The target was a competence protein from Kurthia: MNLKIMELQHYTVSKDLMLLEPRLWKGQRCTVVHERHRKYVVHASVKRVVSRACALYGTSIQSSTLLSKEITKGTKKLPIGLGAVQPMILIPTASPSNSHTQWVVFDAIQNYTPAIFNECDIQLSNGETHTLNLSYHSLRTQISHAHAIDKYFRTLNFEQLNSMYSPLFYGEVALHMLLPVDQ

The starting minibinder was: SKKTARKATIYALTLVHVTPSHQKTIEILQFQADNTGNPDEKKAYEDAIKMIKKLKKQAEADQ

Predicted starting complex, target first:
């Protein structure tokens, strides 16, 4: 089979994102992006791809991790949420600074089972199977944290936000919360 | 109080996720600090602003 490989300099996250994997590609640290129907090689590290996704939502890995810590009371490898109405929750397999860290979208995980030592097999929303570089038990913990983060953002609403935020900025905040991920 | 400080921290970090930028979060927190009559809340918002300014600088350095 002649595989067509799509290469990008810049990747804008979309609602179809399922998994980000680090890859050495032609001697350079790149990211393999697995979308529901497409696959890309991006000429940027996984950390840079995730950082750019955070920046699109006006945040950063550091800021989003701190909120996740407050929500989950966790300490390491915390998932981060992007957006609020329909959040994209990204689960890291290790520290964001680790060159081997993969990131999987919480909602894209259909099933997960133990693999060989310190690895876990996942089935993604498009039926593909992939291996993550963390144990089954570690992934189970991360999924529990992702559930808590997901619930936190999905229970925010205009009444709750109005009591938390200034009425002067109410309209701008509400509009930003509706930014489409696939843009 | 510690409860007030924690509430302000969570509020500030939530604002980062629901506003277009760290700078907008700072503006909202400053408005809250200027309009509260509660000295504990004012201090908590001011401390949260310092935290968000540091996060903003770190985010800019990663670019």
């Amino acid at each position: 089979m002649n595989l067509k490989i799509m290469e990008l300099q810049h990747y804008t996250v979309s609602k179809d994102l399922m998994l980000l994997e680090p890859r050495l590609w032609k001697g350079q640290r790149c990211t393999v992006v697995h979308e529901r129907h497409r696959k890309y090689v991006v000429h940027a590290s996984v950390k840079r791809v995730v950082s750019r996704a955070c920046a699109l939502y006006g945040t950063s890995i550091q800021s989003s991790t701190l909120l996740s810590k407050e929500i989950t009371k966790g300490t390491k490898k915390l998932p981060i949420g992007l957006g609020a109405v329909q959040p994209m929750i990204l689960i890291p397999t290790a520290s964001p600074s680790n060159s081997h860290t993969q990131w999987v979208v919480f909602d894209a995980i259909q099933n997960y089972t133990p693999a060989i030592f310190n690895e876990c097999d996942i089935q993604l929303s498009n039926g593909e199977t992939h291996t993550l570089n963390l144990s089954y038990h570690s992934l189970r913990t991360q999924i529990s944290h992702a559930h808590a983060i997901d619930k936190y953002f999905r229970t925010l609403n205009f009444e709750q936000l109005n009591s938390m935020y200034s009425p002067l900025f109410y309209g701008e905040v509400a509009l930003h919360m509706l930014l489409p991920v696939d843009q | 109080s510690k409860k007030t400080a924690r509430k302000a921290t969570i509020y500030a970090l939530t604002l980062v996720h629901v506003t277009p930028s760290h700078q907008k979060t700072i503006e909202i927190l400053q408005f809250q600090a200027d309009n509260t009559g509660n000295p504990d809340e004012k201090k908590a918002y001011e401390d949260a602003i310092k935290m968000i300014k540091k996060l903003k600088k770190q985010a800019e350095a990663d670019q």

The structures and binding effects below may be plausible, but all were computed and none was measured.

The first design changed the binder's L to T at position 55 and Q to S at position 58, both in helix 3. L55 had rested against target Q62, S63 and L66, while Q58 grazed Q62. Predicted affinity fell sharply relative to the parent sequence, meaning the best design so far. No reliable complex emerged. Losing leucine's nonpolar bulk may have mattered, but the two changes were not separated.

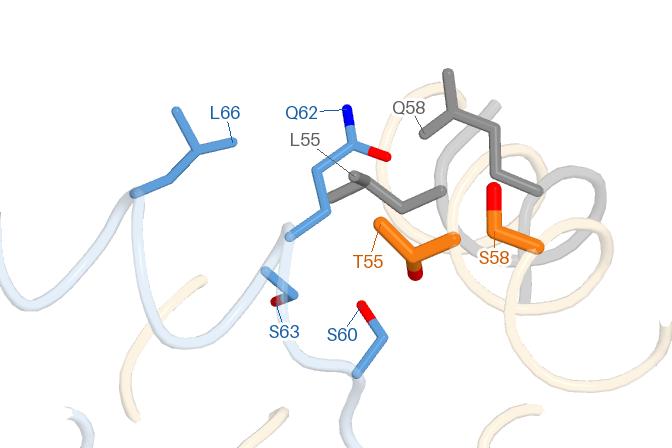
L to T at position 55 and Q to S at position 58, with old side chains gray, new ones orange, and target S60, Q62, S63 and L66 blue. Only one of the repeated predictions is pictured each time, with dashes for its possible hydrogen bonds; only those that persist from model to model count as bonds in the text.

Next came E to Y at position 27 (helix 2) and D to L at position 62 (helix 3), where the old residues had brushed target F169 and Q62, respectively. Once these changes were made, the modelled interaction was badly undermined. Y27 found no lasting partner, L62 met target A55, and the binder shifted, costing its H22 a hydrogen bond to target S63. The new contact may have come at the expense of established ones.

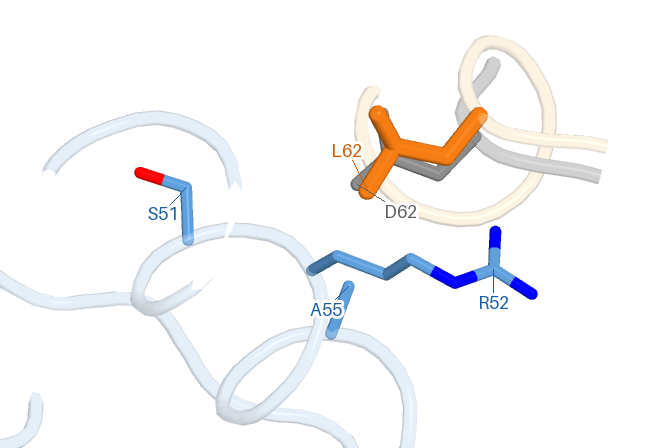
D to L at position 62 near target S51, R52 and A55, with the old binder overlaid on the new pose.

In helix 1, L to F at position 15 replaced a side chain lying against target Y165. With it in place, the binder was predicted to fall far short of the parent sequence. It could not be placed with confidence, perhaps because a rigid ring fitted poorly there.

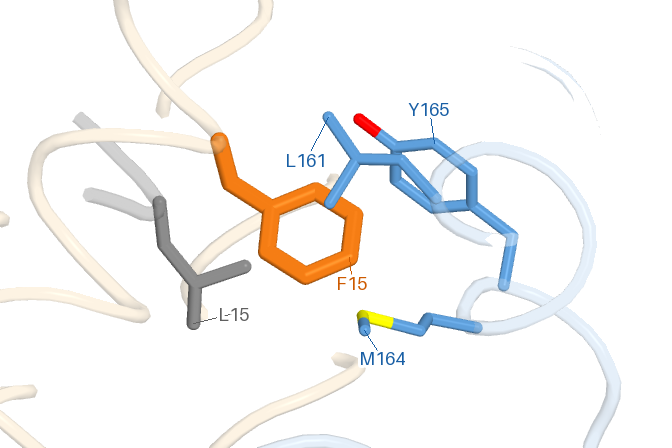
L to F at position 15, with target L161, M164 and Y165.

H to W at position 17 altered a helix 1 residue that hydrogen-bonded to target S64 and nestled against L67 and F153. The expected effect on affinity was severely detrimental, and no dependable binding mode appeared. Tryptophan was probably too large to reproduce histidine's mix of polar and nonpolar contacts.

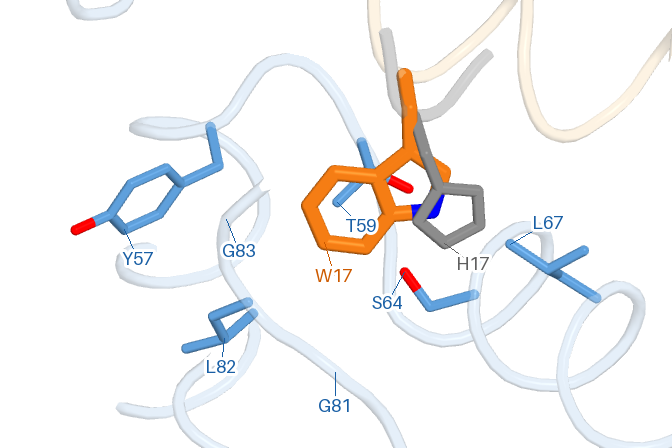
H to W at position 17, with target Y57, S64, L67 and G83.

The next design paired T to V at position 14 (helix 1) with Q to M at position 32 (helix 2). T14 had hydrogen-bonded to target Y152 and touched L156, while Q32 skimmed target M164 and Y165. Computed affinity dropped steeply. V14 contacted target L67, Y152, L156 and L161, M32 held no steady contact, and binder H17 lost target S64 as the pose moved. Valine lacks threonine's hydroxyl, a plausible cause, although M32 could have contributed.

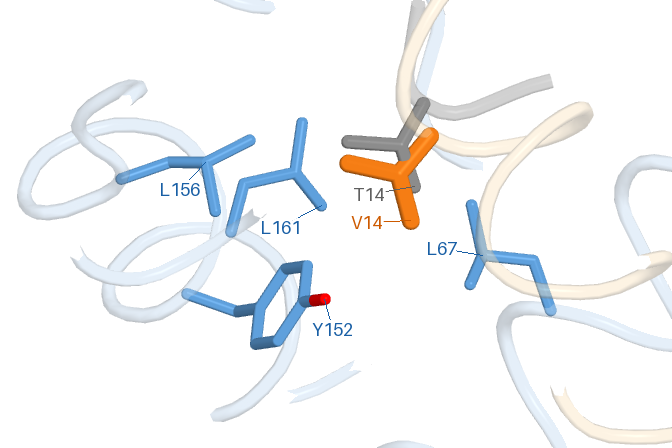
T to V at position 14 among target L67, Y152, L156 and L161, with the old binder overlaid on the new pose.

At the end of helix 1, T to D at position 19 replaced a residue joined to target H176 by a backbone hydrogen bond. After this change, the predicted interaction was greatly weakened. D19 had no stable partner, and the shifted binder lost contacts with target S64 and M177. Negative charge is generally unfavorable at a helix's C-terminal end, which may have been part of the problem.

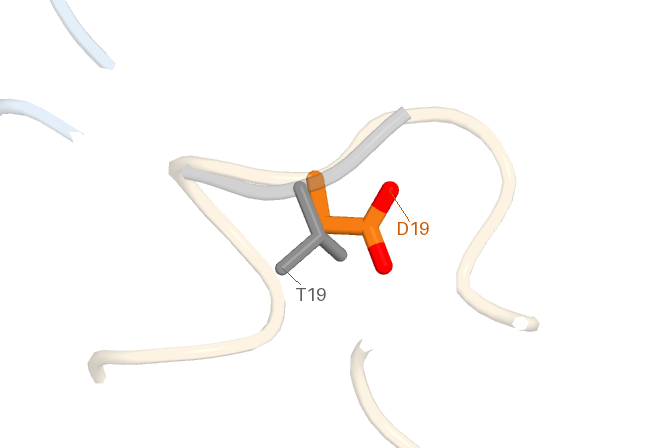
T to D at position 19, with the old binder overlaid on the new pose.

T to N at position 19 put a neutral amide at the same spot beside target H176. In the prediction, this binder also heavily underperformed the parent sequence, and its placement was uncertain. Charge alone therefore could not explain both results. Threonine may have supported the local backbone shape.

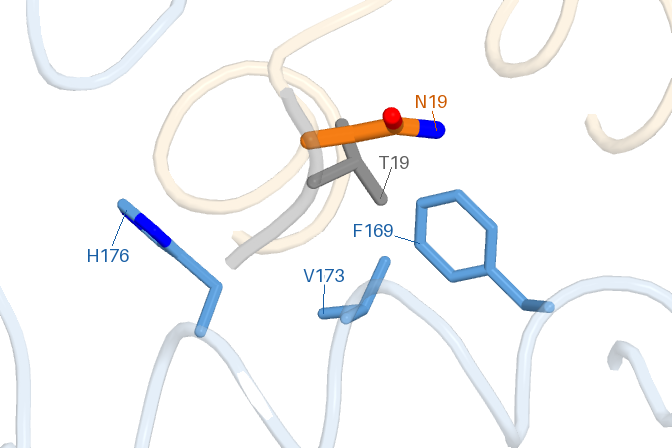
T to N at position 19, with target F169, V173 and H176.

Y to L at position 45 changed a helix 3 residue with no consistent target contact. The predicted effect on affinity was beneficial, and L45 entered the parent sequence. Leucine made no steady contact either, so the interface did not explain the gain.

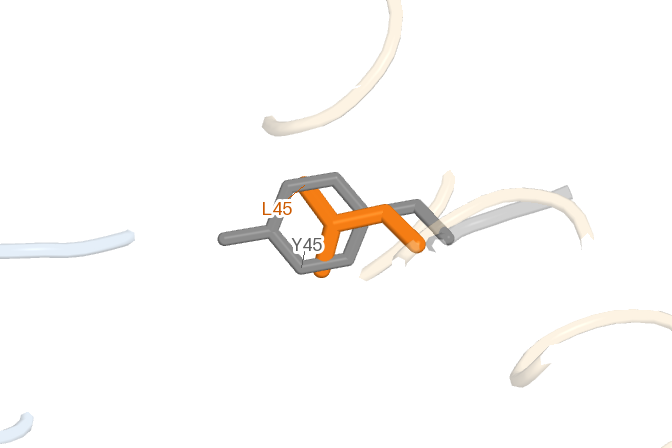
Y to L at position 45.

In the loop after helix 1, S to A at position 21 removed a hydroxyl from a residue that lightly touched target G58. Modelled affinity decreased greatly against the new parent sequence. No trustworthy pose emerged, and so faint a contact did not account for the loss.

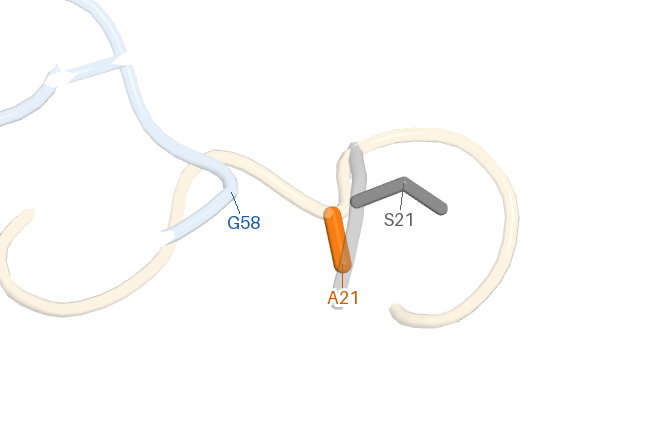
S to A at position 21 near target G58, with the variant overlaid on the earlier pose.

L to W at position 13 enlarged a helix 1 residue seated against target L66 and L67. Once it was made, the computed interaction was weakened. W13 lay against target T59 and S63 instead, and binder H17 lost its bond to target S64. The bulky indole seemed to displace the helix from a surface that suited leucine.

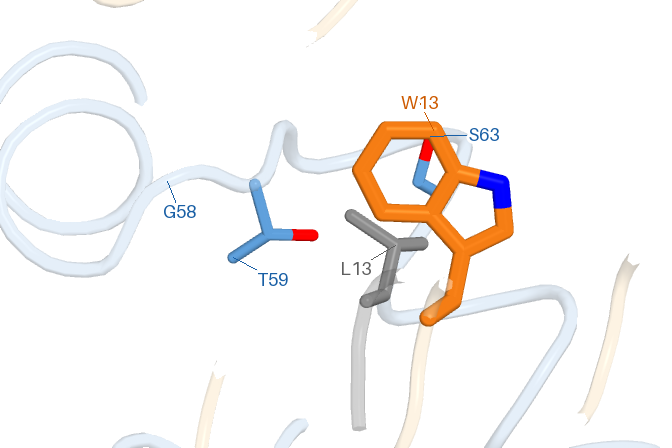
L to W at position 13 near target G58, T59 and S63, with the old binder overlaid on the new pose.

L to Y at position 15 revisited a leucine that by now only grazed target F169. With tyrosine there, the binder was expected to trail the parent sequence by a wide margin. Y15 nevertheless contacted target L161 and V173 and hydrogen-bonded to N162. Together with the phenylalanine result, this suggested that aromatic bulk carried a cost the contacts did not reveal.

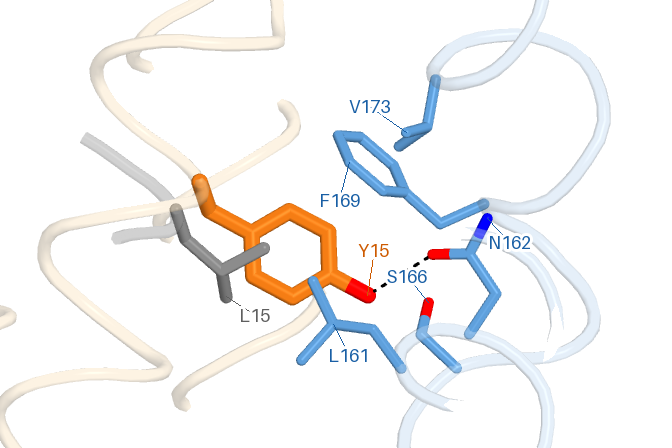
L to Y at position 15, with target L161, N162, F169 and V173.

Another design combined P to G at position 20 with S to G at position 21. Both loop residues had brushed target G58, and P20 also skimmed target E172 and H176. The expected effect on affinity was favorable, and both glycines were kept. They made only glancing contacts, but the binder resettled, its T14 leaning on target Y152 and its H17 hydrogen-bonding to the backbone of target G81. A more flexible loop may have let helix 1 seat better.

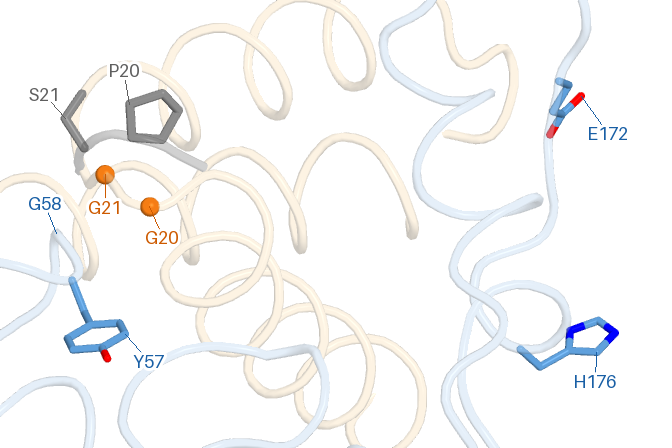
P to G at position 20 and S to G at position 21, with target Y57, G58, E172 and H176.

R to I at position 6 replaced a helix 1 arginine that formed a salt bridge with target E70 and hydrogen-bonded to its backbone, while sitting near the target's positive K73. Predicted affinity decreased. The pose moved and I6 held no lasting contact. Pairing with E70 apparently outweighed any repulsion from K73.

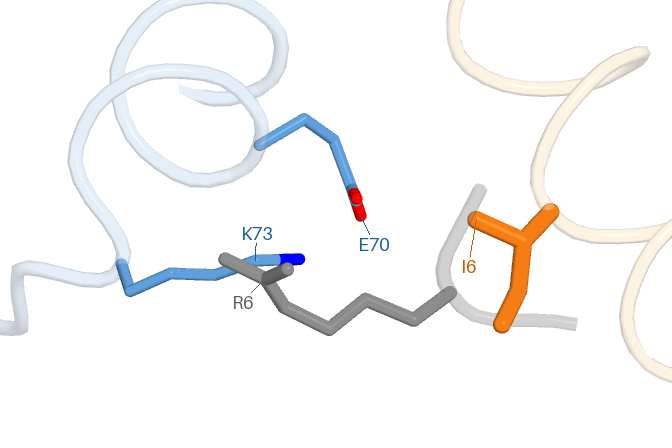
R to I at position 6, with target E70 and K73.

In helix 2, H to F at position 22 exchanged a ring that touched target T59 and hydrogen-bonded to S63. Once this change was made, the modelled interaction was strengthened, and F22 was carried forward. It covered target T59, S60 and S63, while binder H17 switched its backbone partner from target G81 to G83. Broader packing by the nonpolar ring probably more than repaid the lost hydrogen bond.

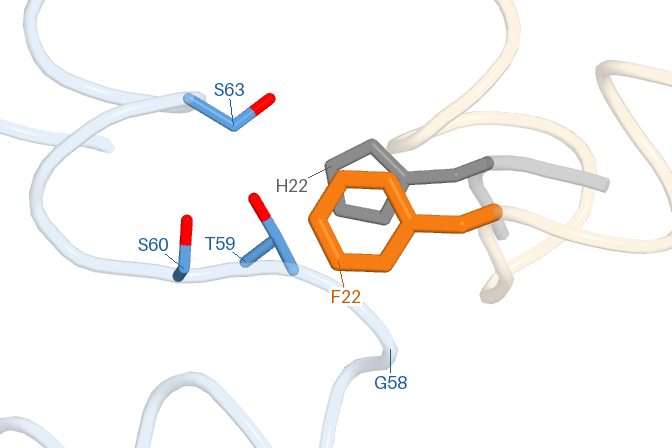
H to F at position 22, with target G58, T59, S60 and S63.

G to S at position 21 and L to Y at position 45 restored two starting residues. G21 had been grazing target G58, and L45 had come to rest against target Y165. With both in place, the binder was predicted to roughly match the parent sequence, which was retained. S21 still grazed G58 and Y45 had no steady contact, but binder I28 reached target Y165 in a shifted pose, possibly compensating.

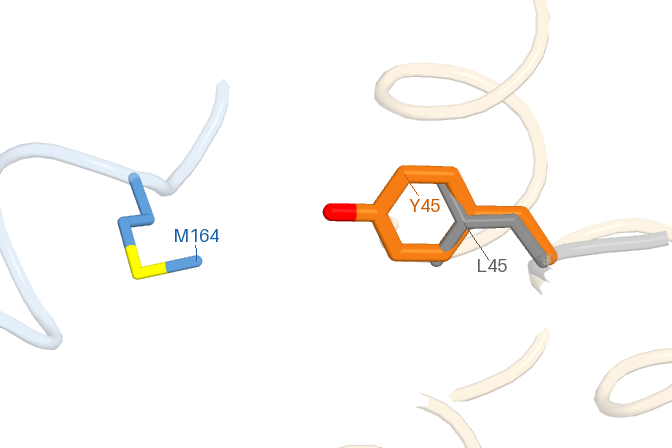
L to Y at position 45 near target M164, with the old binder overlaid on the new pose.

Y to H at position 11 shrank a helix 1 ring lying across target L161, M164 and Y165. Essentially no effect on affinity was expected, and the parent sequence kept Y11. H11 touched only M164, but as the binder moved, its R6, I10 and V18 gained contacts with target E70, Y152 and M177, respectively, which may have offset the loss.

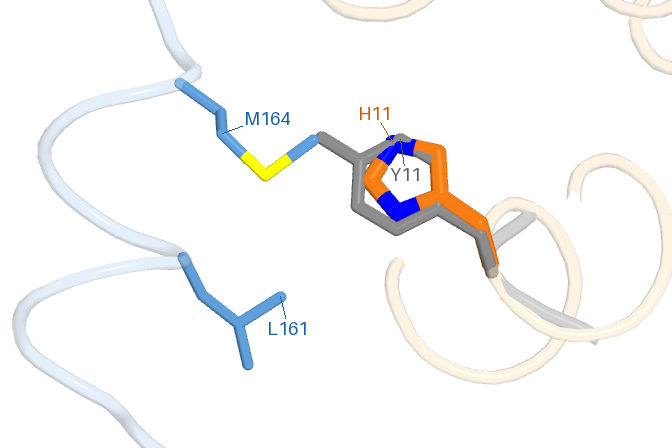
Y to H at position 11 near target L161 and M164, with the old binder overlaid on the new pose.

The best design overall carried G20, G21, F22 and L45. It had a confidently modelled interface and was predicted to bind far better than the start. Its sequence was: SKKTARKATIYALTLVHVTGGFQKTIEILQFQADNTGNPDEKKALEDAIKMIKKLKKQAEADQ

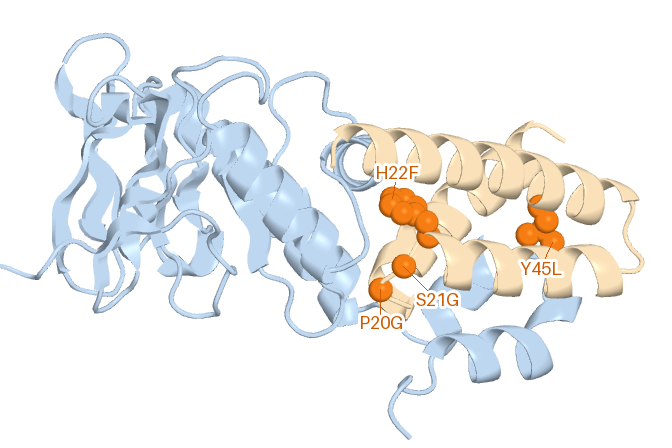
The final complex, with the target pale blue, the binder pale orange, and side chains that differ from the start as orange spheres.

Against this target, the predictions favored an interface built mainly on binder helix 1: positive R6 beside target E70, aliphatic L13 on target L66 and L67, hydroxyl-bearing T14 at target Y152, and a compact hydrogen-bonding H17 at target S64 and G83. Nonpolar I10 and V16 added packing. Beyond that helix, they favored a nonpolar ring at position 22 over target T59, S60 and S63, and retaining L55 against target Q62, S63 and L66, although the evidence for T14 and L55 came only from paired changes.

The predictions also preferred the binder's glycine pair to its starting loop, while tolerating histidine at position 11 and the joint return of S21 and Y45. They argued against tryptophan at 13 or 17, phenylalanine or tyrosine at 15, isoleucine at 6, aspartate or asparagine at 19, and alanine at 21 beside the original proline.